# Shaping a minibinder for human hypoxanthine-guanine phosphoribosyltransferase

The target is human hypoxanthine-guanine phosphoribosyltransferase.

Target sequence: ATRSPGVVISDDEPGYDLDLFCIPNHYAEDLERVFIPHGLIMDRTERLARDVMKEMGGHHIVALCVLKGGYKFFADLLDYIKALNRNSDRSIPMTVDFIRLKSYCNDQSTGDIKVIGGDDLSTLTGKNVLIVEDIIDTGKTMQTLLSLVRQYNPKMVKVASLLVKRTPRSVGYKPDFVGFEIPDKFVVGYALDYNEYFRDLNHVCVISETGKAKYKA

Starting binder: GEAIKRIAQEMKDLAQWGANNPVSPDDMVRALEIFHKLVDALDKGGDDEDVYNEAKALMKELSDKYLN

Modelled complex:
């Protein structure tokens, strides 16, 4: 099936000068450019909510927020979905859960994961499962999670991600609902922190080398 | 241990409730971050007094703010 890549930001996109936006002054040397202004994020997120409800709104939805990141995007998406549900002919039940993924093996290539902190996965049976991420780069972990979730026989499983990176390390996985497809750059802001910094930054921005060094753990 | 497991479940329950109620996004992030730390502590053997105390303090703060 053909899936929309969302709003595609080209590899040579220069972005916008920081001075044109509300940027906390303490980040003045920590950021290169604004890539995705907050207003565009919000409009795109509202459209994603409409797409989600069009495909999944006929049945009980379980929305899974993948920790650690991404709650701001999850919350904004969920608010738009709730508004759509409120205005529909029928109320669709919606369950929220928070999960964390952990690799069992000592690293790299096994691909095995454990889902931690969520309700029993058997509660997904017969449901329209929406997995929500802030950013997908390789897609390996999401493929493994989808395989695991599918073992519990949901009615359907779909993935929404605010950002998808174009990276040569991609396994070719594409989410069902994509906010923005972006270059392989280190981004922060909105739903994306770096060592708990940049949470007061409303736009998705490219971090500078100075910023990486300054906030390195 | 069992204390960390119990408070981790309580924090998750609060976050699930908060996702459907008017809890500020900042407070939700705080709750979910503590939940994350509690899960990490359980994976390491379930014994981290600092994380437990931080979780207790946050749980009380958020309960007082939203569940009165």
């Amino acid at each position: 099936a053909t899936r929309s890549p969302g709003v595609v930001i080209s590899d040579d996109e220069p972005g916008y000068d920081l001075d044109l936006f509300c940027i906390p002054n303490h980040y003045a040397e920590d950021l290169e450019r604004v890539f995705i202004p907050h207003g565009l994020i919000m409009d795109r997120t509202e459209r994603l909510a409409r797409d989600v409800m069009k495909e999944m709104g006929g049945h009980h939805i379980v929305a899974l927020c993948v920790l650690k990141g991404g709650y701001k995007f999850f919350a904004d998406l969920l608010d738009y979905i709730k508004a759509l549900n409120r205005n529909s002919d029928r109320s669709i039940p919606m369950t929220v859960d928070f999960i964390r993924l952990k690799s069992y093996c000592n690293d790299q290539s096994t691909g095995d994961i454990k889902v931690i902190g969520g309700d029993d996965l058997s509660t997904l049976t017969g449901k329209n499962v929406l997995i929500v991420e802030d950013i997908i780069d390789t897609g390996k972990t999401m493929q493994t999670l989808l395989s695991l979730v599918r073992q519990y026989n949901p009615k359907m499983v779909k993935v929404a991600s605010l950002l998808v990176k174009r990276t040569p390390r991609s396994v070719g996985y594409k989410p069902d609902f994509v906010g923005f497809e972006i270059p392989d750059k280190f981004v922060v802001g909105y739903a994306l922190d770096y060592n708990e910094y940049f949470r007061d930054l409303n736009h998705v921005c490219v971090i500078s080398e100075t910023g990486k060094a300054k906030y390195k753990a | 241990g069992e204390a960390i497991k119990r408070i981790a479940q309580e924090m998750k329950d609060l976050a699930q409730w908060g996702a459907n109620n008017p809890v500020s996004p900042d407070d939700m992030v705080r709750a979910l971050e503590i939940f994350h730390k509690l899960v990490d502590a359980l994976d390491k053997g379930g014994d981290d007094e600092d994380v437990y105390n931080e979780a207790k303090a946050l749980m009380k703060e958020l309960s007082d703010k939203y569940l009165n």

Every structure here is predicted, and every binding outcome is computed from those structures rather than measured.

## Helix 2 and the hydrophobic patch

Q: The binder's Met28 rests against target Tyr71, while its Asp13 has no steady contact. How does the D13E, M28F mutant compare with its parent, the starting design?

A: It is predicted to far outperform the parent, and replaces it. The pose shifts, and binder Phe28 meets target Phe74, Ala75 and Leu78. The binder's Glu13 makes no contact, so an aromatic ring on this hydrophobic patch is the likelier cause, though neither change is tested alone.

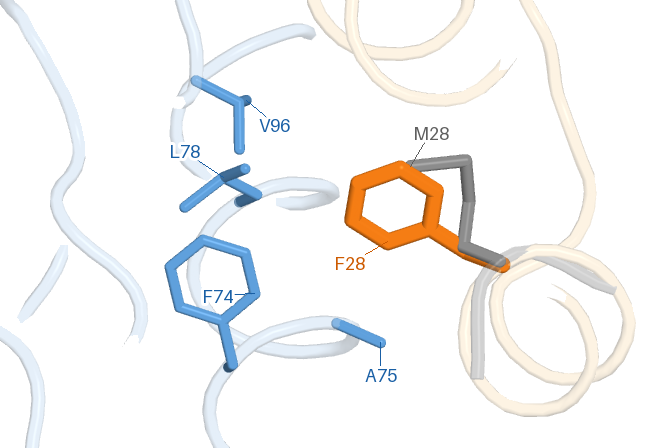
M28F near target Phe74, Ala75 and Leu78, with the old binder laid onto the new pose (old side chain gray, new orange, target residues blue). Throughout, dashed lines are the polar contacts of just the one model drawn; the discussion ignores those that don't recur across predictions.

Q: Binder Lys12 touches target Phe98 and Asp119, and binder Ala15 grazes that same ring. The binder's Asn20 meets target Pro93 and Met94, and its His36 meets target Leu67, Lys68 and Tyr71. Good or bad for binding: K12Y, A15Q, N20M, H36W?

A: Neither, by prediction, so the parent stays. Binder Trp36 reaches target Arg100, but salt bridges to target Asp119 and Arg199 disappear. Added packing may offset lost polar contacts.

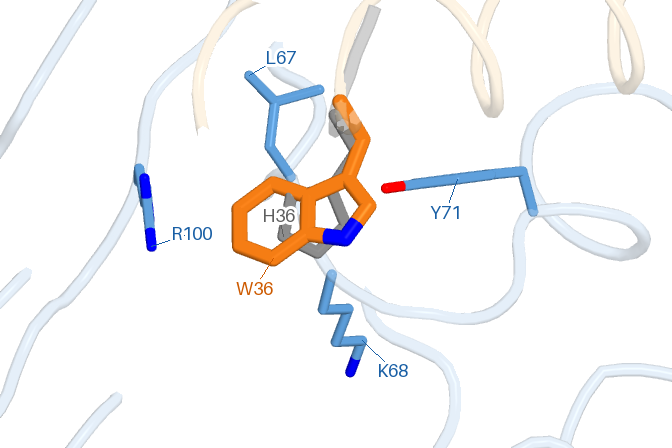
H36W beside target Leu67, Lys68, Tyr71 and Arg100.

Q: Binder Gly18 hydrogen-bonds through its backbone to target Lys82, and binder Leu32 nestles among target Tyr71, Phe74 and Phe98. Does G18N with L32V raise, lower or preserve binding?

A: It lowers predicted binding. Binder Asn18 adds a hydrogen bond to that lysine, but Val32 loses target Phe74. Valine is probably too short to fill this aromatic cluster.

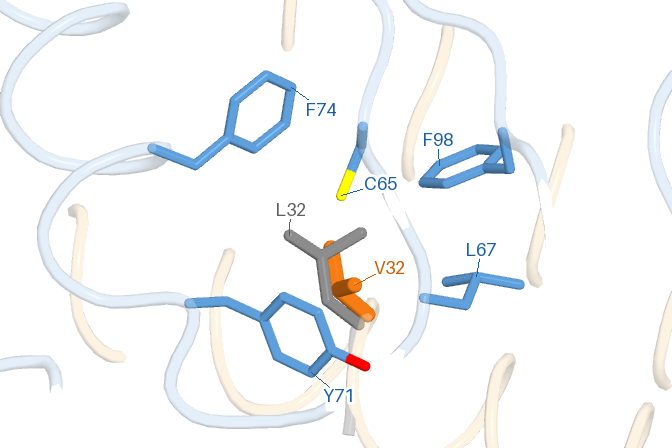
L32V among target Tyr71, Phe74 and Phe98.

Q: Binder Ala15 grazes target Phe98, binder Phe35 lies against target Leu67 and Phe98, and binder His36 contacts target Leu67, Lys68 and Tyr71. Do A15L, F35Y and H36E affect binding?

A: They seem to: predicted binding improves, and this mutant becomes the parent. Binder Leu15 now sits against target Phe98, while the binder's Tyr35 keeps both partners and its Glu36 retains the hydrogen bond to target Tyr71. Fuller hydrophobic coverage may help, but the credit belongs to the set.

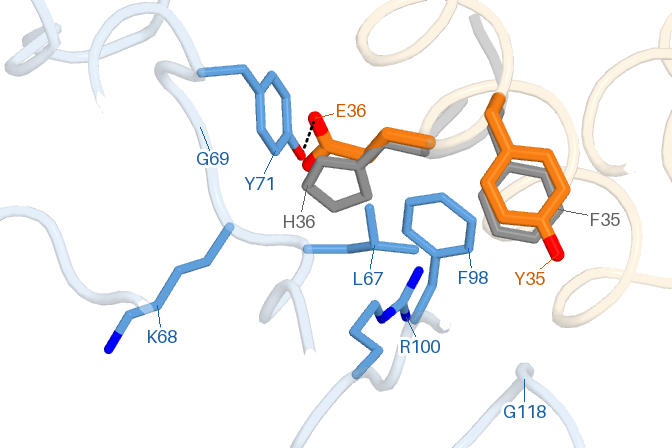
H36E and F35Y near target Leu67, Tyr71 and Phe98.

## Helix 3 and the start of helix 2

Q: The binder's Met59 and Ser63, on helix 3, have no lasting target contact. Is M59Y with S63A better, worse or equivalent?

A: Equivalent in the model, and the parent stays. Neither new side chain reaches the target, which probably explains the tie.

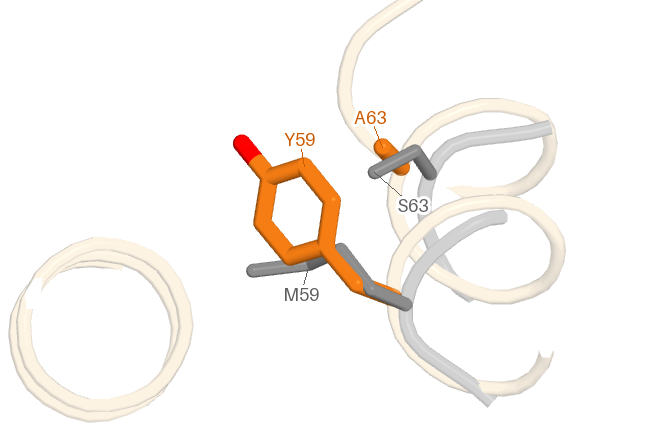
M59Y and S63A, with no target residue near enough to draw.

Q: Binder Pro25 touches target Asp79, and binder Val29 touches target Tyr71 and Lys72; the binder's Leu14 and Lys60 lack partners. Is the L14F, P25K, V29E, K60E mutant weaker or stronger?

A: Far weaker, the prediction suggests. The pose shifts, and although binder Lys25 forms a salt bridge with target Asp76, binder Glu29 holds nothing. Trading compact nonpolar residues for long charged ones plausibly unseats this end of helix 2.

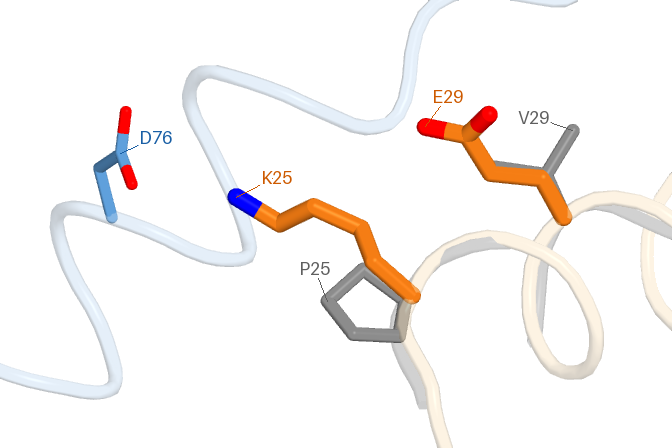
P25K and V29E with target Asp76, the old binder laid onto the new pose.

Q: Binder Leu15 covers target Phe98, and binder Phe28 covers target Phe74, Ala75 and Leu78; the binder's Ile4 and Ile34 make no steady contact. How does I4V, L15A, F28Y, I34M compare with the parent?

A: Its predicted affinity matches closely, so the parent stays. Binder Tyr28 occupies the same patch, while Ala15 only brushes target Phe98. Either ring seems acceptable, and the leucine looks dispensable in this combination.

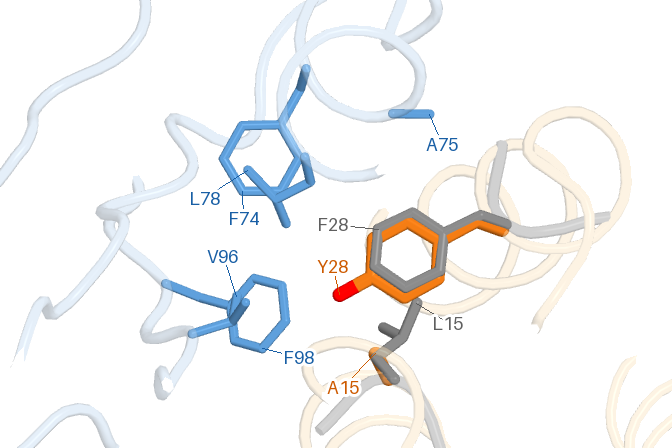
F28Y and L15A with target Phe74, Ala75, Leu78 and Phe98.

Q: Binder Phe28 sits on that same patch, while the binder's Leu14, Glu54 and Met59 lack target partners. Good or bad: L14F, F28Y, E54K, M59Y?

A: Good, by a slight predicted margin, making this the new parent. Binder Tyr28 keeps the patch and the other three remain out of contact, so the contacts do not explain the gain.

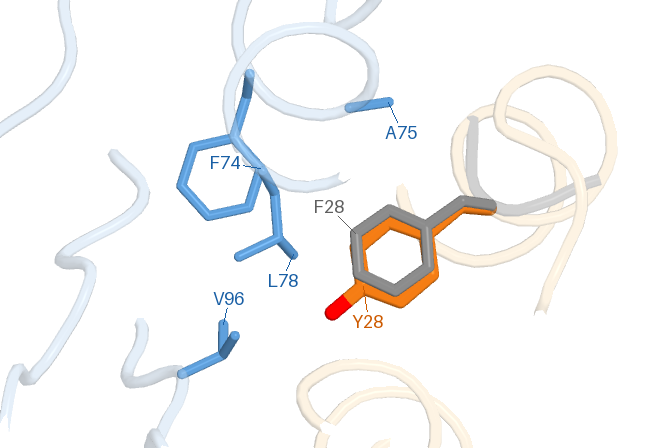
F28Y against target Phe74, Ala75 and Leu78.

## The polar rim and the aromatic center

Q: Binder Asn20 touches target Pro93 and hydrogen-bonds to the target's Met94 backbone. Binder Asn21 bonds through its backbone to target Lys82, and binder Glu33 contacts target Tyr71 and Arg199. Do N20V, N21E and E33W raise, lower or preserve binding?

A: They lower it slightly in the model. Binder Glu21 keeps its backbone bond, but Val20 loses the one to target Met94. Binder Trp33 trades a salt bridge with target Arg199 for packing and a bond to the target's Gly70 backbone, perhaps incomplete compensation.

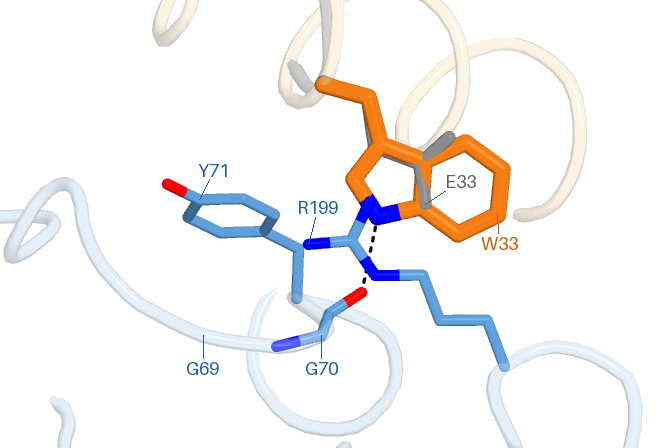
E33W near target Gly70, Tyr71 and Arg199.

Q: The binder's Gln16 and Asn20 bond to the target backbone at Val96 and Met94. Its Pro25 touches target Asp79, and its Leu32 fills the aromatic cluster. Do Q16T, N20W, P25M and L32W affect binding?

A: They seem to: predicted binding weakens greatly. The model cannot place this mutant reliably, leaving no contacts to interpret. Tryptophan may crowd the cluster, or the backbone bonds may be lost, but both are guesses.

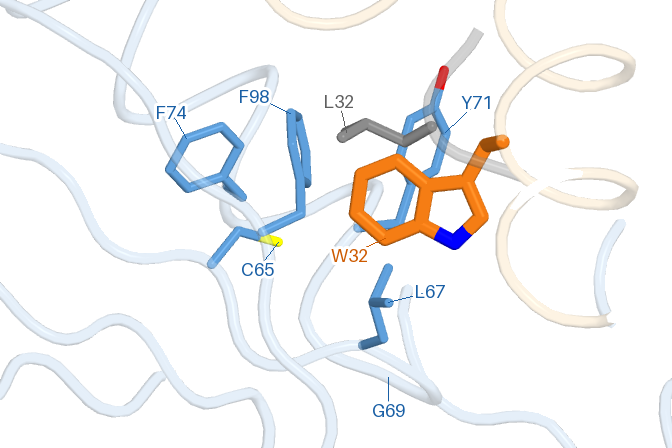
L32W with target Leu67, Tyr71, Phe74 and Phe98.

Q: Binder Tyr35 touches target Leu67 and Phe98, binder Glu36 bonds to target Tyr71, and binder Lys37 pairs with target Glu196; binder Asp50 has no partner. Is Y35F, E36A, K37E, D50E better, worse or equivalent?

A: Equivalent, as computed, and the parent stays. The hydrogen bond and salt bridge go, while the binder's Phe35 and Lys12 pick up target Gly117, possibly balancing the loss.

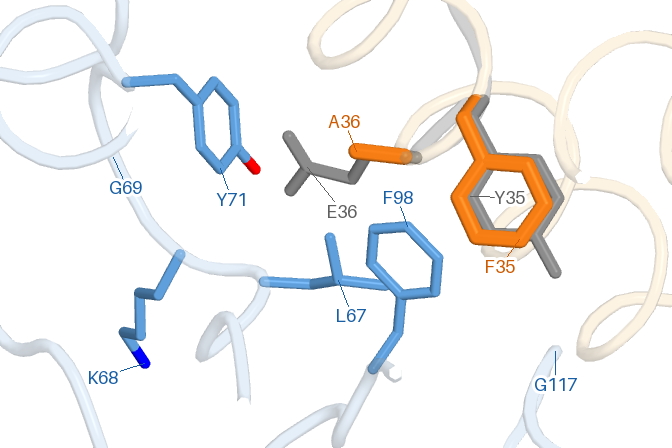
Y35F and E36A near target Leu67, Tyr71, Phe98 and Gly117.

Q: The binder's Lys5 and Gln9 make no steady contact, and its Tyr35 leans on target Leu67 and Phe98. Is K5Q, Q9E, Y35F a weaker or stronger partner?

A: Weaker, it appears from the prediction. Binder Phe35 keeps both contacts, but the pose shifts: the binder's Lys12 and Leu15 leave target Phe98, and the salt bridge to target Asp119 breaks. Since the previous mutant tolerates Y35F, a more negative helix 1 near that aspartate may be responsible.

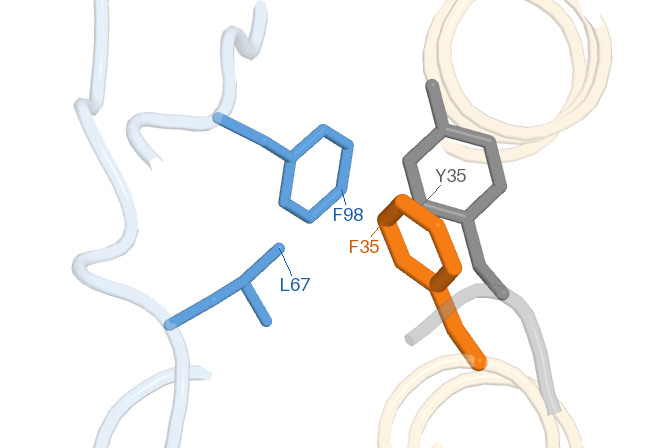
Y35F beside target Leu67 and Phe98.

Q: Binder Ala19 skims target Leu78, Lys82, Met94 and Val96. The binder's Leu32 fills the aromatic cluster, and its Asp40 pairs with target Arg100. How does A19D, L32V, D40W compare with the parent?

A: It falls short in predicted affinity. Binder Asp19 bonds to the target's Val96 backbone while binder Gln16 lets go, and binder Trp40 replaces a salt bridge with packing. Binder Val32 again misses target Phe74, reinforcing the suspicion that valine is too small.

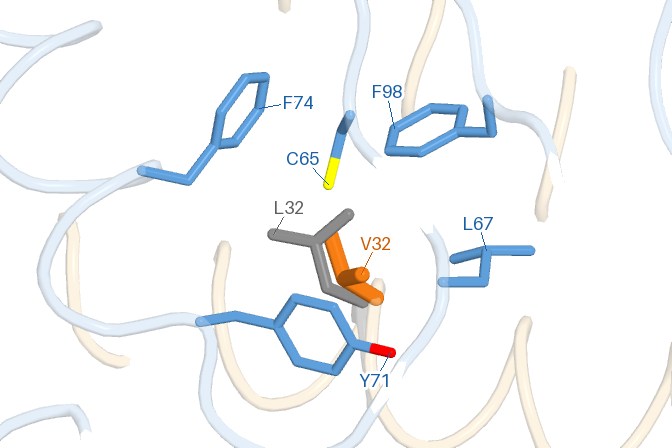
L32V with target Cys65, Leu67, Tyr71, Phe74 and Phe98.

## The patch around target Phe74

Q: Binder Tyr28 covers target Phe74, Ala75 and Leu78; the binder's Tyr52 and Leu58 lack target contacts. Good or bad: Y28M, Y52F, L58K?

A: Bad for predicted binding. The pose shifts and binder Met28 returns to target Tyr71, as in the starting design. This supports the ring as an anchor, although the helix 3 changes could also contribute.

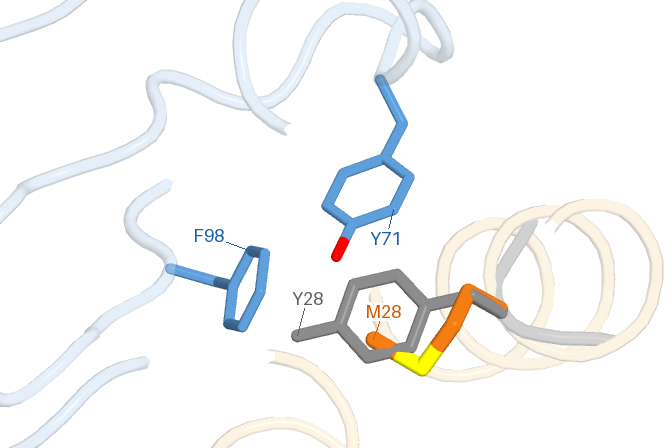
Y28M near target Tyr71 and Phe98, the old binder laid onto the new pose.

Q: Binder Tyr28 holds that patch, binder Glu36 contacts target Leu67 and Tyr71, and binder Gln9 has no partner. Do Q9D, Y28W and E36A raise, lower or preserve binding?

A: They lower modelled binding. Binder Trp28 keeps the patch, but the binder's Ala36 loses target Tyr71 and its Pro25 leaves target Asp79. E36A is tolerated in an earlier mutant, so the bulkier ring or the added negative charge seems more suspect.

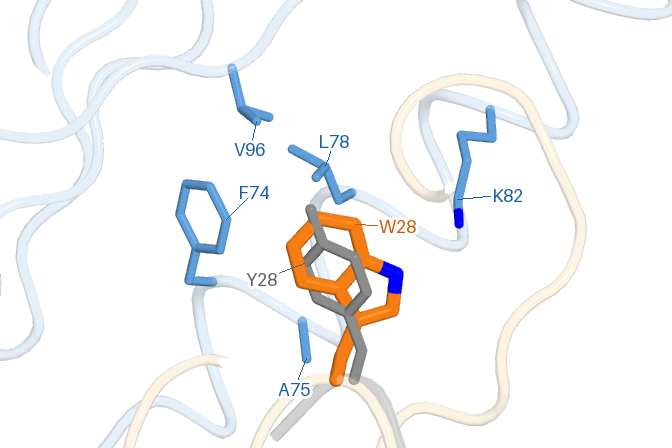
Y28W among target Phe74, Ala75, Leu78 and Lys82.

## The whole interface

The best design is the L14F, F28Y, E54K, M59Y mutant, predicted to bind far better than the start. Altogether it carries D13E, L14F, A15L, M28Y, F35Y, H36E, E54K and M59Y.

Final binder: GEAIKRIAQEMKEFLQWGANNPVSPDDYVRALEIYEKLVDALDKGGDDEDVYNKAKALYKELSDKYLN

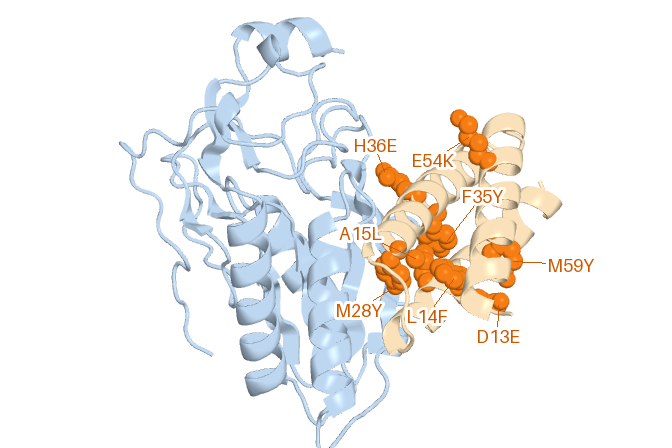
The final complex, target pale blue and binder pale orange, with side chains that differ from the start as orange spheres.

The predictions favor a hydrophobic center: phenylalanine or tyrosine at binder position 28 for target Phe74, Ala75 and Leu78, and leucine at 32 for target Tyr71, Phe74 and Phe98. An aromatic ring at binder position 35 and, less critically, leucine at 15 also cover target Phe98.

Around that center, the favored design keeps its compact Pro25 and Val29, uses its Gln16 and Asn20 to hydrogen-bond to the target backbone, and pairs its Lys12 and Asp40 with target Asp119 and Arg100. Binder position 36 is more forgiving.

The predictions disfavor mutants with methionine or tryptophan at binder position 28, valine or tryptophan at 32, charges at 25 and 29, or an acid at 9. Each of these changes comes bundled with others, so its individual cost remains an inference.